Interviewer: A valine on one strand of the target sits among our nanobody's framework side chains. The target is IscA, an iron-binding protein of Fe-S cluster assembly from Bacillales.

Its sequence is: MKISAEGKNYLDQILADSEVKTLRFFGVQGCCGMHLSVAIDPVQETDTVQTIEGINVAIDASIAPQLTDVKIHAEEEQGEIGLVLIGYTPTSC

The starting nanobody is: QVQLQESGGGLVQAGGSLRLSCAASGSTRIYRRPGWYRQAPGKQREFVAISNADSPKSAGSVKGRFTISRDNAKNTVYLQMNSLEPEDTAVYYCNVNIFGLEYWGQGTQVTVSA

Co-folded model of the target and the binder:
Amino acid sequence: MKISAEGKNYLDQILADSEVKTLRFFGVQGCCGMHLSVAIDPVQETDTVQTIEGINVAIDASIAPQLTDVKIHAEEEQGEIGLVLIGYTPTSC
Amino acid sequence: QVQLQESGGGLVQAGGSLRLSCAASGSTRIYRRPGWYRQAPGKQREFVAISNADSPKSAGSVKGRFTISRDNAKNTVYLQMNSLEPEDTAVYYCNVNIFGLEYWGQGTQVTVSA
Repeated sequence: MKISAEGKNYLDQILADSEVKTLRFFGVQGCCGMHLSVAIDPVQETDTVQTIEGINVAIDASIAPQLTDVKIHAEEEQGEIGLVLIGYTPTSC
Repeated sequence: QVQLQESGGGLVQAGGSLRLSCAASGSTRIYRRPGWYRQAPGKQREFVAISNADSPKSAGSVKGRFTISRDNAKNTVYLQMNSLEPEDTAVYYCNVNIFGLEYWGQGTQVTVSA
């Protein structure tokens, strides 16, 4: 997993205001199968943890293989900066 | 920092009703796909309902019984739960997506007795 300069800059700002300093990736049961959640959330015991560009990233072991080639990015939309995952296709139905 | 707080949970008999509320602090942007999920002991957190811009969606197991709504003036999302059954017992979490980052509340316990 990688992070772009834009992604790092966005996350540095968000995490500076947070008591929790970890970006967590985990699956929940969504409306059409697995929903990937990307949240500022404490590390869980079964998470795979890594530091990417100074960002602490925790990944639920059950979904880690799906995120190997994913890049954490940020882009502007309608005057707002938002997080984008490059190389991940959300489940649709 | 955005924080979500659920309320309105409690103990109710089967066939009863509850209305859950989810209020945001630290932001007024509780407008992108607000949703409700639930987690029973020993199970994965699962989808209950979401409020899309076009129309709400709900899980098949709660279809027709649970209704998601929102009050934009109060920046609050609601879950009206009717005809409650013991299998609806769980911790209920509200969830919002604000530009790719998801925020979760701490949860409110709903217990439905036979």

How do they meet?

Designer: That valine is target V28, surrounded by binder Y37, Q44, R45 and W104, numbered sequentially rather than by an antibody scheme. The binder's CDR3 loop forms backbone hydrogen bonds with target V38 and L83. All structures and binding effects here are computed predictions, not measurements.

Interviewer: What does K57R in the binder's CDR2 do?

Designer: It ranks about the same, so the starting design remains the baseline. Lysine grazes target C93, and arginine only grazes C31 and C93.

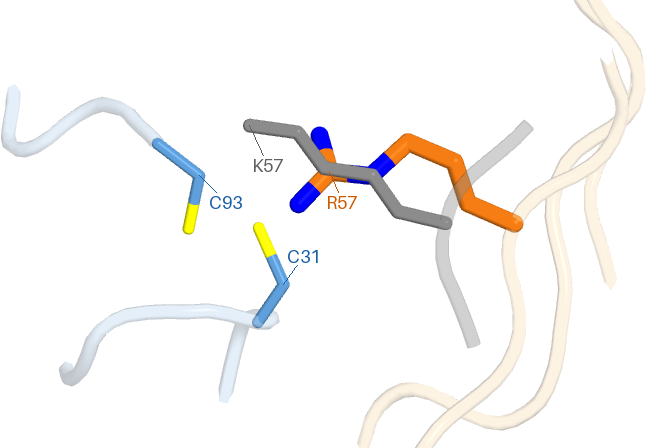
K57R near target C31 and C93, with the old side chain gray, the new one orange and target residues blue. In every panel, a dashed line is a polar contact in that particular model; the text counts only contacts that most of the models share.

Interviewer: And K57R+F99P+E102D?

Designer: This design ranks higher and becomes the baseline. Proline keeps the backbone bond to target L83 and may stiffen CDR3, though packing against target E80 goes. Aspartate bonds to target S37 but no longer H35, and binder R32 replaces R29 as E80's salt-bridge partner. No single substitution can take the credit.

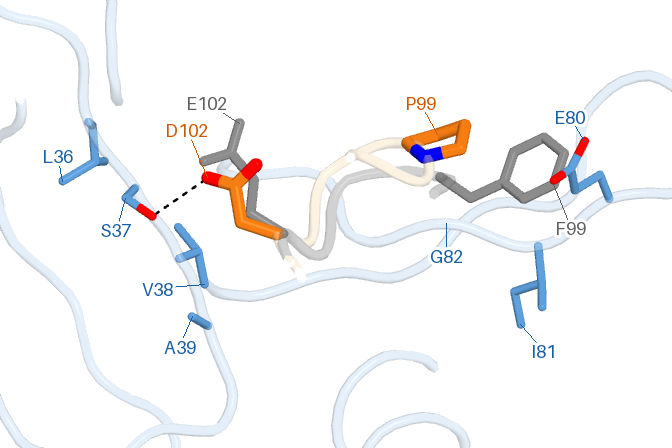
E102D and F99P near target S37, V38 and E80.

Interviewer: What about P99I+G100F+L101Y?

Designer: It is expected to be a much weaker binder. In the baseline, G100 brushes target V38 and L83, while L101 rests against V38 and A39. Larger side chains may crowd this area, but no reliable complex emerges to show it.

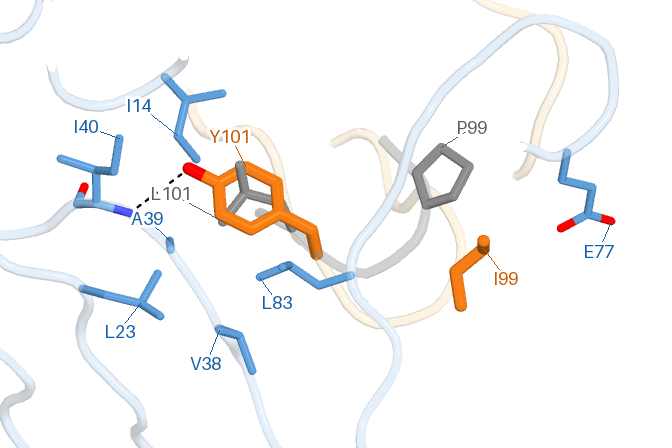
L101Y and P99I near target V38, I40 and L83.

Interviewer: G100D alone?

Designer: It ranks far lower, with no dependable placement on the target. Replacing glycine probably puts both bulk and charge beside the target's nonpolar V38 and L83.

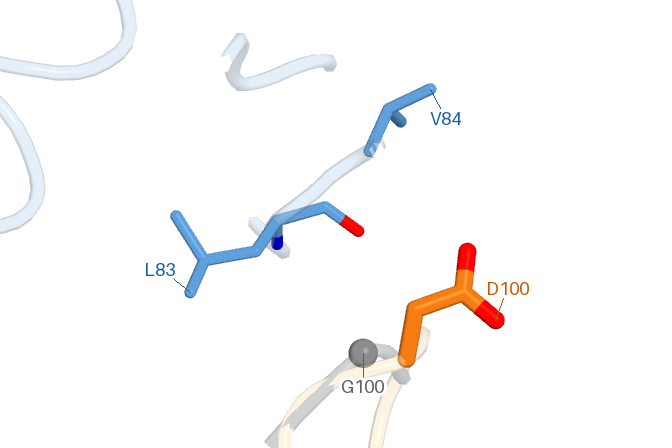
G100D near target L83 and V84.

Interviewer: How does G100I+L101Y fare?

Designer: The pair is predicted to impair binding severely, and its contacts are uncertain. P99 is still present, so proline cannot compensate for these bulkier neighbors.

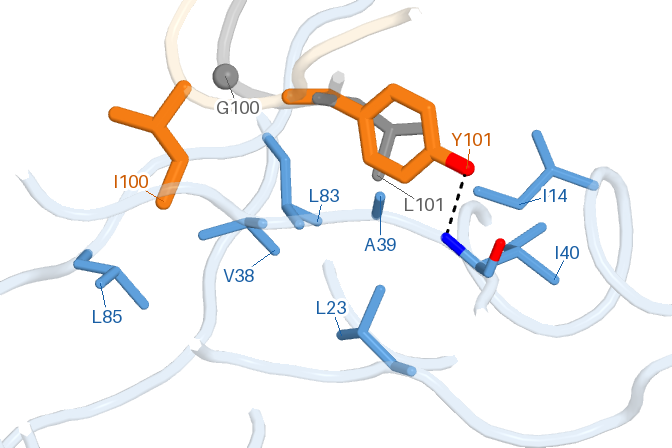
L101Y and G100I near target V38, I40 and L83.

Interviewer: And P99T+L101I+D102G?

Designer: That ranks far lower too, without a trustworthy structure. Glycine removes the side chain that bonds to target S37, and losing proline may loosen the loop, but the effects cannot be separated.

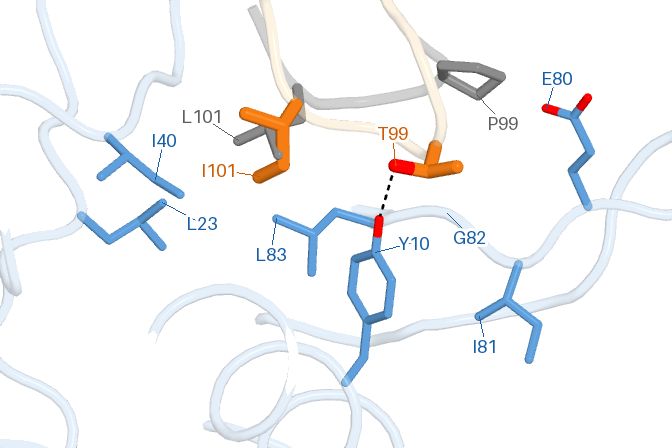
L101I and P99T near target I40, E80 and L83.

Interviewer: What does P34V in CDR1 do?

Designer: It is predicted to strengthen binding and joins the baseline. Neither residue makes lasting contact with the target, so the effect is presumably indirect. Binder R29 regains its salt bridge to target E80, and binder Q1 trades a hydrogen bond to D17 for packing against S18.

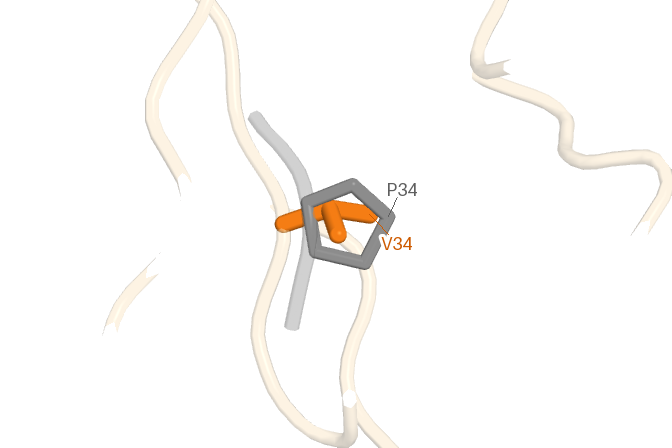
P34V, with no target residue close enough to draw.

Interviewer: What about D102N?

Designer: It is predicted to destabilize the complex greatly. Aspartate bonds to target S37 and, through its backbone, V38; asparagine yields no reliable arrangement. Their sizes are similar, which suggests that the carboxylate matters.

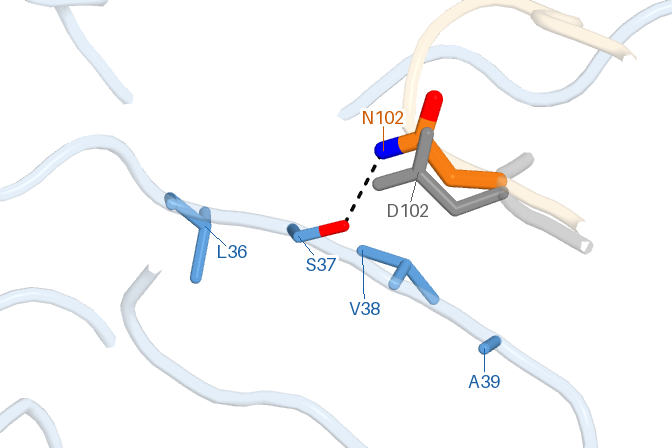
D102N near target S37 and V38.

Interviewer: And P99R+G100L+L101F?

Designer: This design ranks lower. Arginine forms a salt bridge with target E77, leucine lies against V38 and L83 through L85, and phenylalanine adds I14, L23 and I40. Those gains don't explain the decline, although binder Q1 does lose target S18.

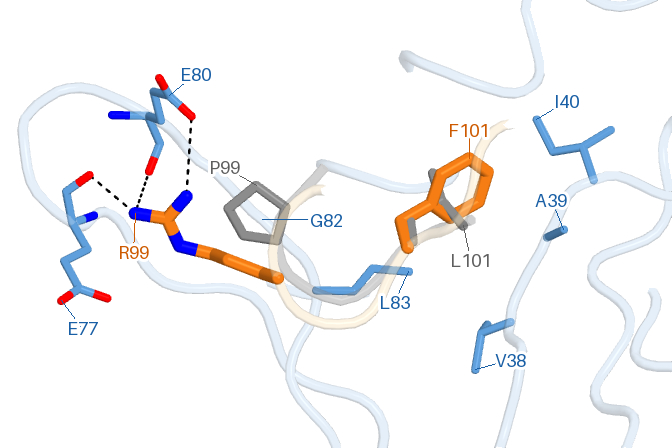
L101F and P99R near target V38, I40 and E77.

Interviewer: How about R29S+I30N in CDR1?

Designer: Binding is predicted to improve, and both enter the baseline. Serine gives up the salt bridge to target E80, which asparagine only skims, so the contacts offer no clear reason.

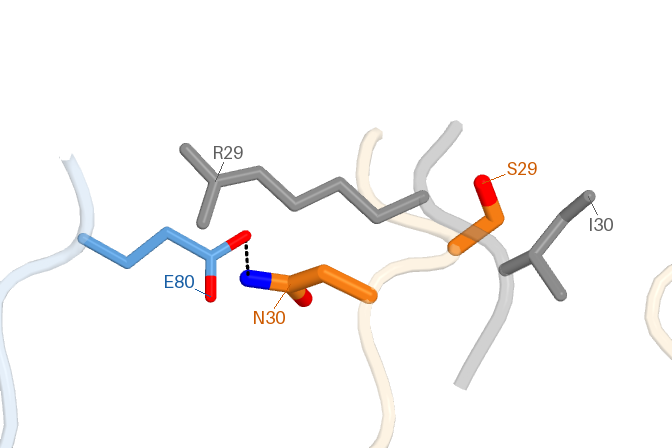
R29S and I30N near target E80.

Interviewer: What happens with G100A?

Designer: It ranks lower. Alanine gains a backbone bond to target L83, while binder R45 loses its packing against F26. Even a methyl group seems unwelcome, perhaps because the loop needs glycine's backbone freedom.

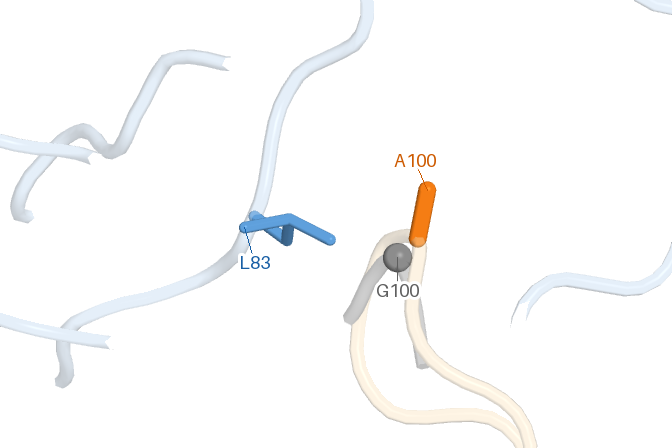
G100A near target L83.

Interviewer: And N52E+D102E?

Designer: This is expected to be a stronger binder, and it becomes the baseline. Longer than aspartate, E102 hydrogen-bonds to target H35 as well as S37, and adds a backbone bond to I40. Binder Q1 gains target S18 and E19, and P99 settles against E80. Position 52 has no persistent contact, making E102 the likelier contributor, though it isn't isolated.

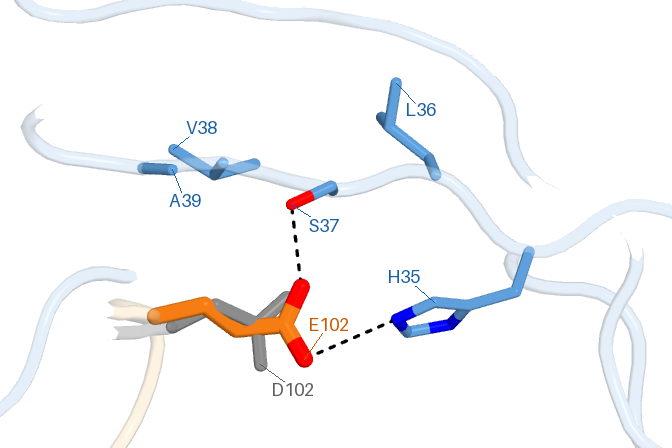
D102E near target H35, S37 and V38.

Interviewer: What does P99G+E102D do?

Designer: It is predicted to weaken binding. Aspartate loses the bonds to target H35 and I40. Glycine keeps the L83 bond and adds one to target Y10, but gives up E80 packing and may make the loop too flexible.

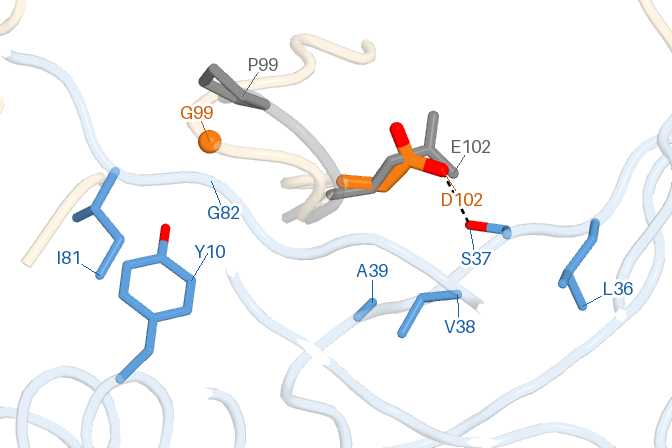
E102D and P99G near target Y10, S37 and V38.

Interviewer: And R57D+E102D?

Designer: The design ranks lower. Position 102 again loses target H35 and I40, while position 57 comes away from target C31, against which the baseline's arginine now rests. Either loss could contribute.

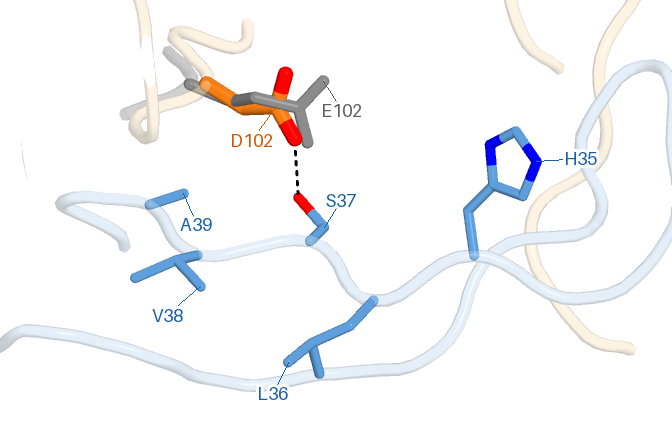
E102D near target H35, S37 and V38.

Interviewer: How does N30H+P99M compare?

Designer: It is predicted to impair binding. Position 30 has no stable contact either way. Methionine keeps the backbone bond to target L83 but packs against G82 instead of E80, and binder Q44 loses its G27 bond and V28 packing. Small gains at target H35 and S37 apparently don't compensate.

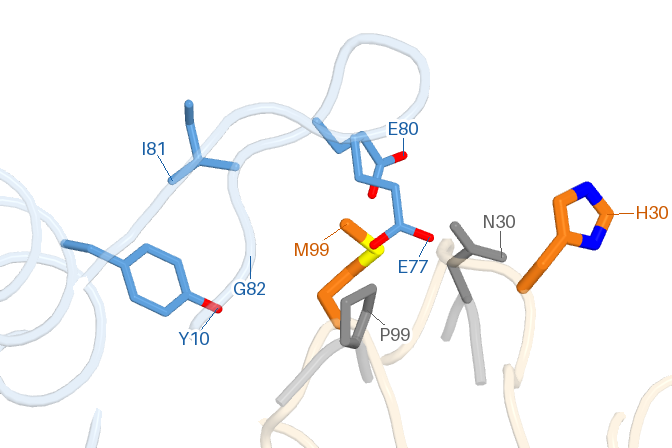
P99M and N30H near target E80 and G82.

Interviewer: R57G by itself?

Designer: A weaker binder is expected. Packing against target C31 disappears with no other contact changing, which suggests that arginine's reach is useful in this baseline.

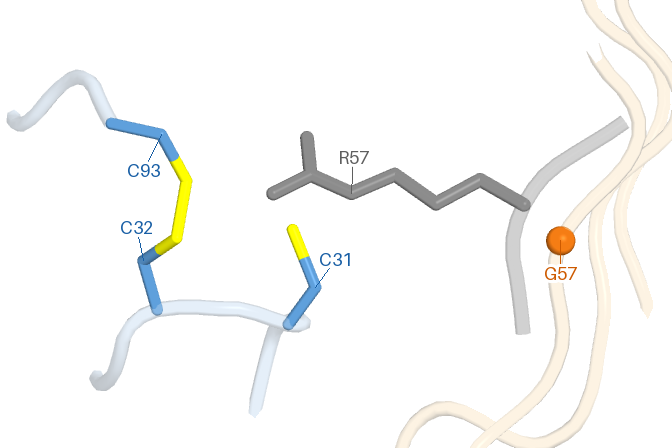
R57G near target C31, C32 and C93.

Interviewer: What about R57W+G100M?

Designer: It ranks far lower. Tryptophan fails to keep the contact with target C31. Methionine lies against target L83 and L85, but P99 loses E80 and E102 loses its I40 bond, hinting that CDR3 shifts to accommodate it.

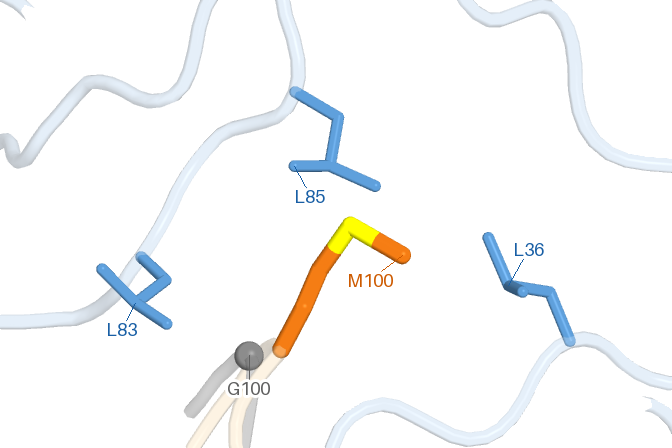
G100M near target L36, L83 and L85.

Interviewer: And L101M?

Designer: The substitution is predicted to destabilize the complex. Leucine nestles among target I14, V38, I40 and L83, whereas methionine keeps only I40 and L83. Binder E102 and Y103 also lose their I40 contacts. Leucine's shape probably fits this hydrophobic patch better.

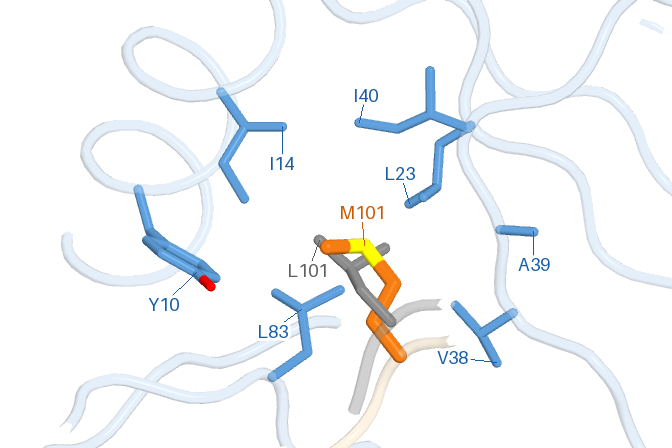
L101M near target I14, V38, I40 and L83.

Interviewer: Which design is best overall?

Designer: R29S+I30N+P34V+N52E+K57R+F99P, with position 102 back at glutamate. It ranks far higher than the start, and its interface is confidently predicted.

Its sequence is: QVQLQESGGGLVQAGGSLRLSCAASGSTSNYRRVGWYRQAPGKQREFVAISEADSPRSAGSVKGRFTISRDNAKNTVYLQMNSLEPEDTAVYYCNVNIPGLEYWGQGTQVTVSA

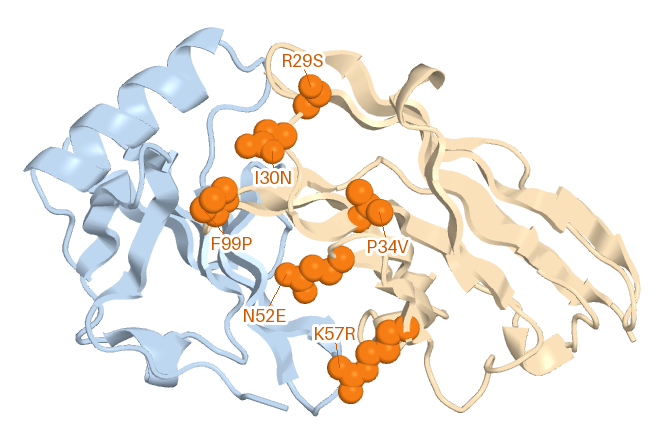
The final complex, with the target pale blue, the binder pale orange and side chains that differ from the start as orange spheres.

Interviewer: So what does this target want from a binder?

Designer: The predictions favor a CDR3 that pairs its backbone with target V38, I40 and L83. They prefer glycine at binder position 100, leucine at 101 for the hydrophobic patch, and a carboxylate at 102, probably glutamate to reach both target H35 and S37. Proline looks best at 99, though that evidence comes only from combined substitutions.

Binder Y37, Q44 through F47, and W104 hold the target stretch around V28, with alternatives untested. A long side chain such as arginine at 57 reaches target C31, and valine at 34 seems to help indirectly. The predictions argue against adding a side chain at 100, removing the charge at 102, or enlarging CDR3 residues merely to gain contacts.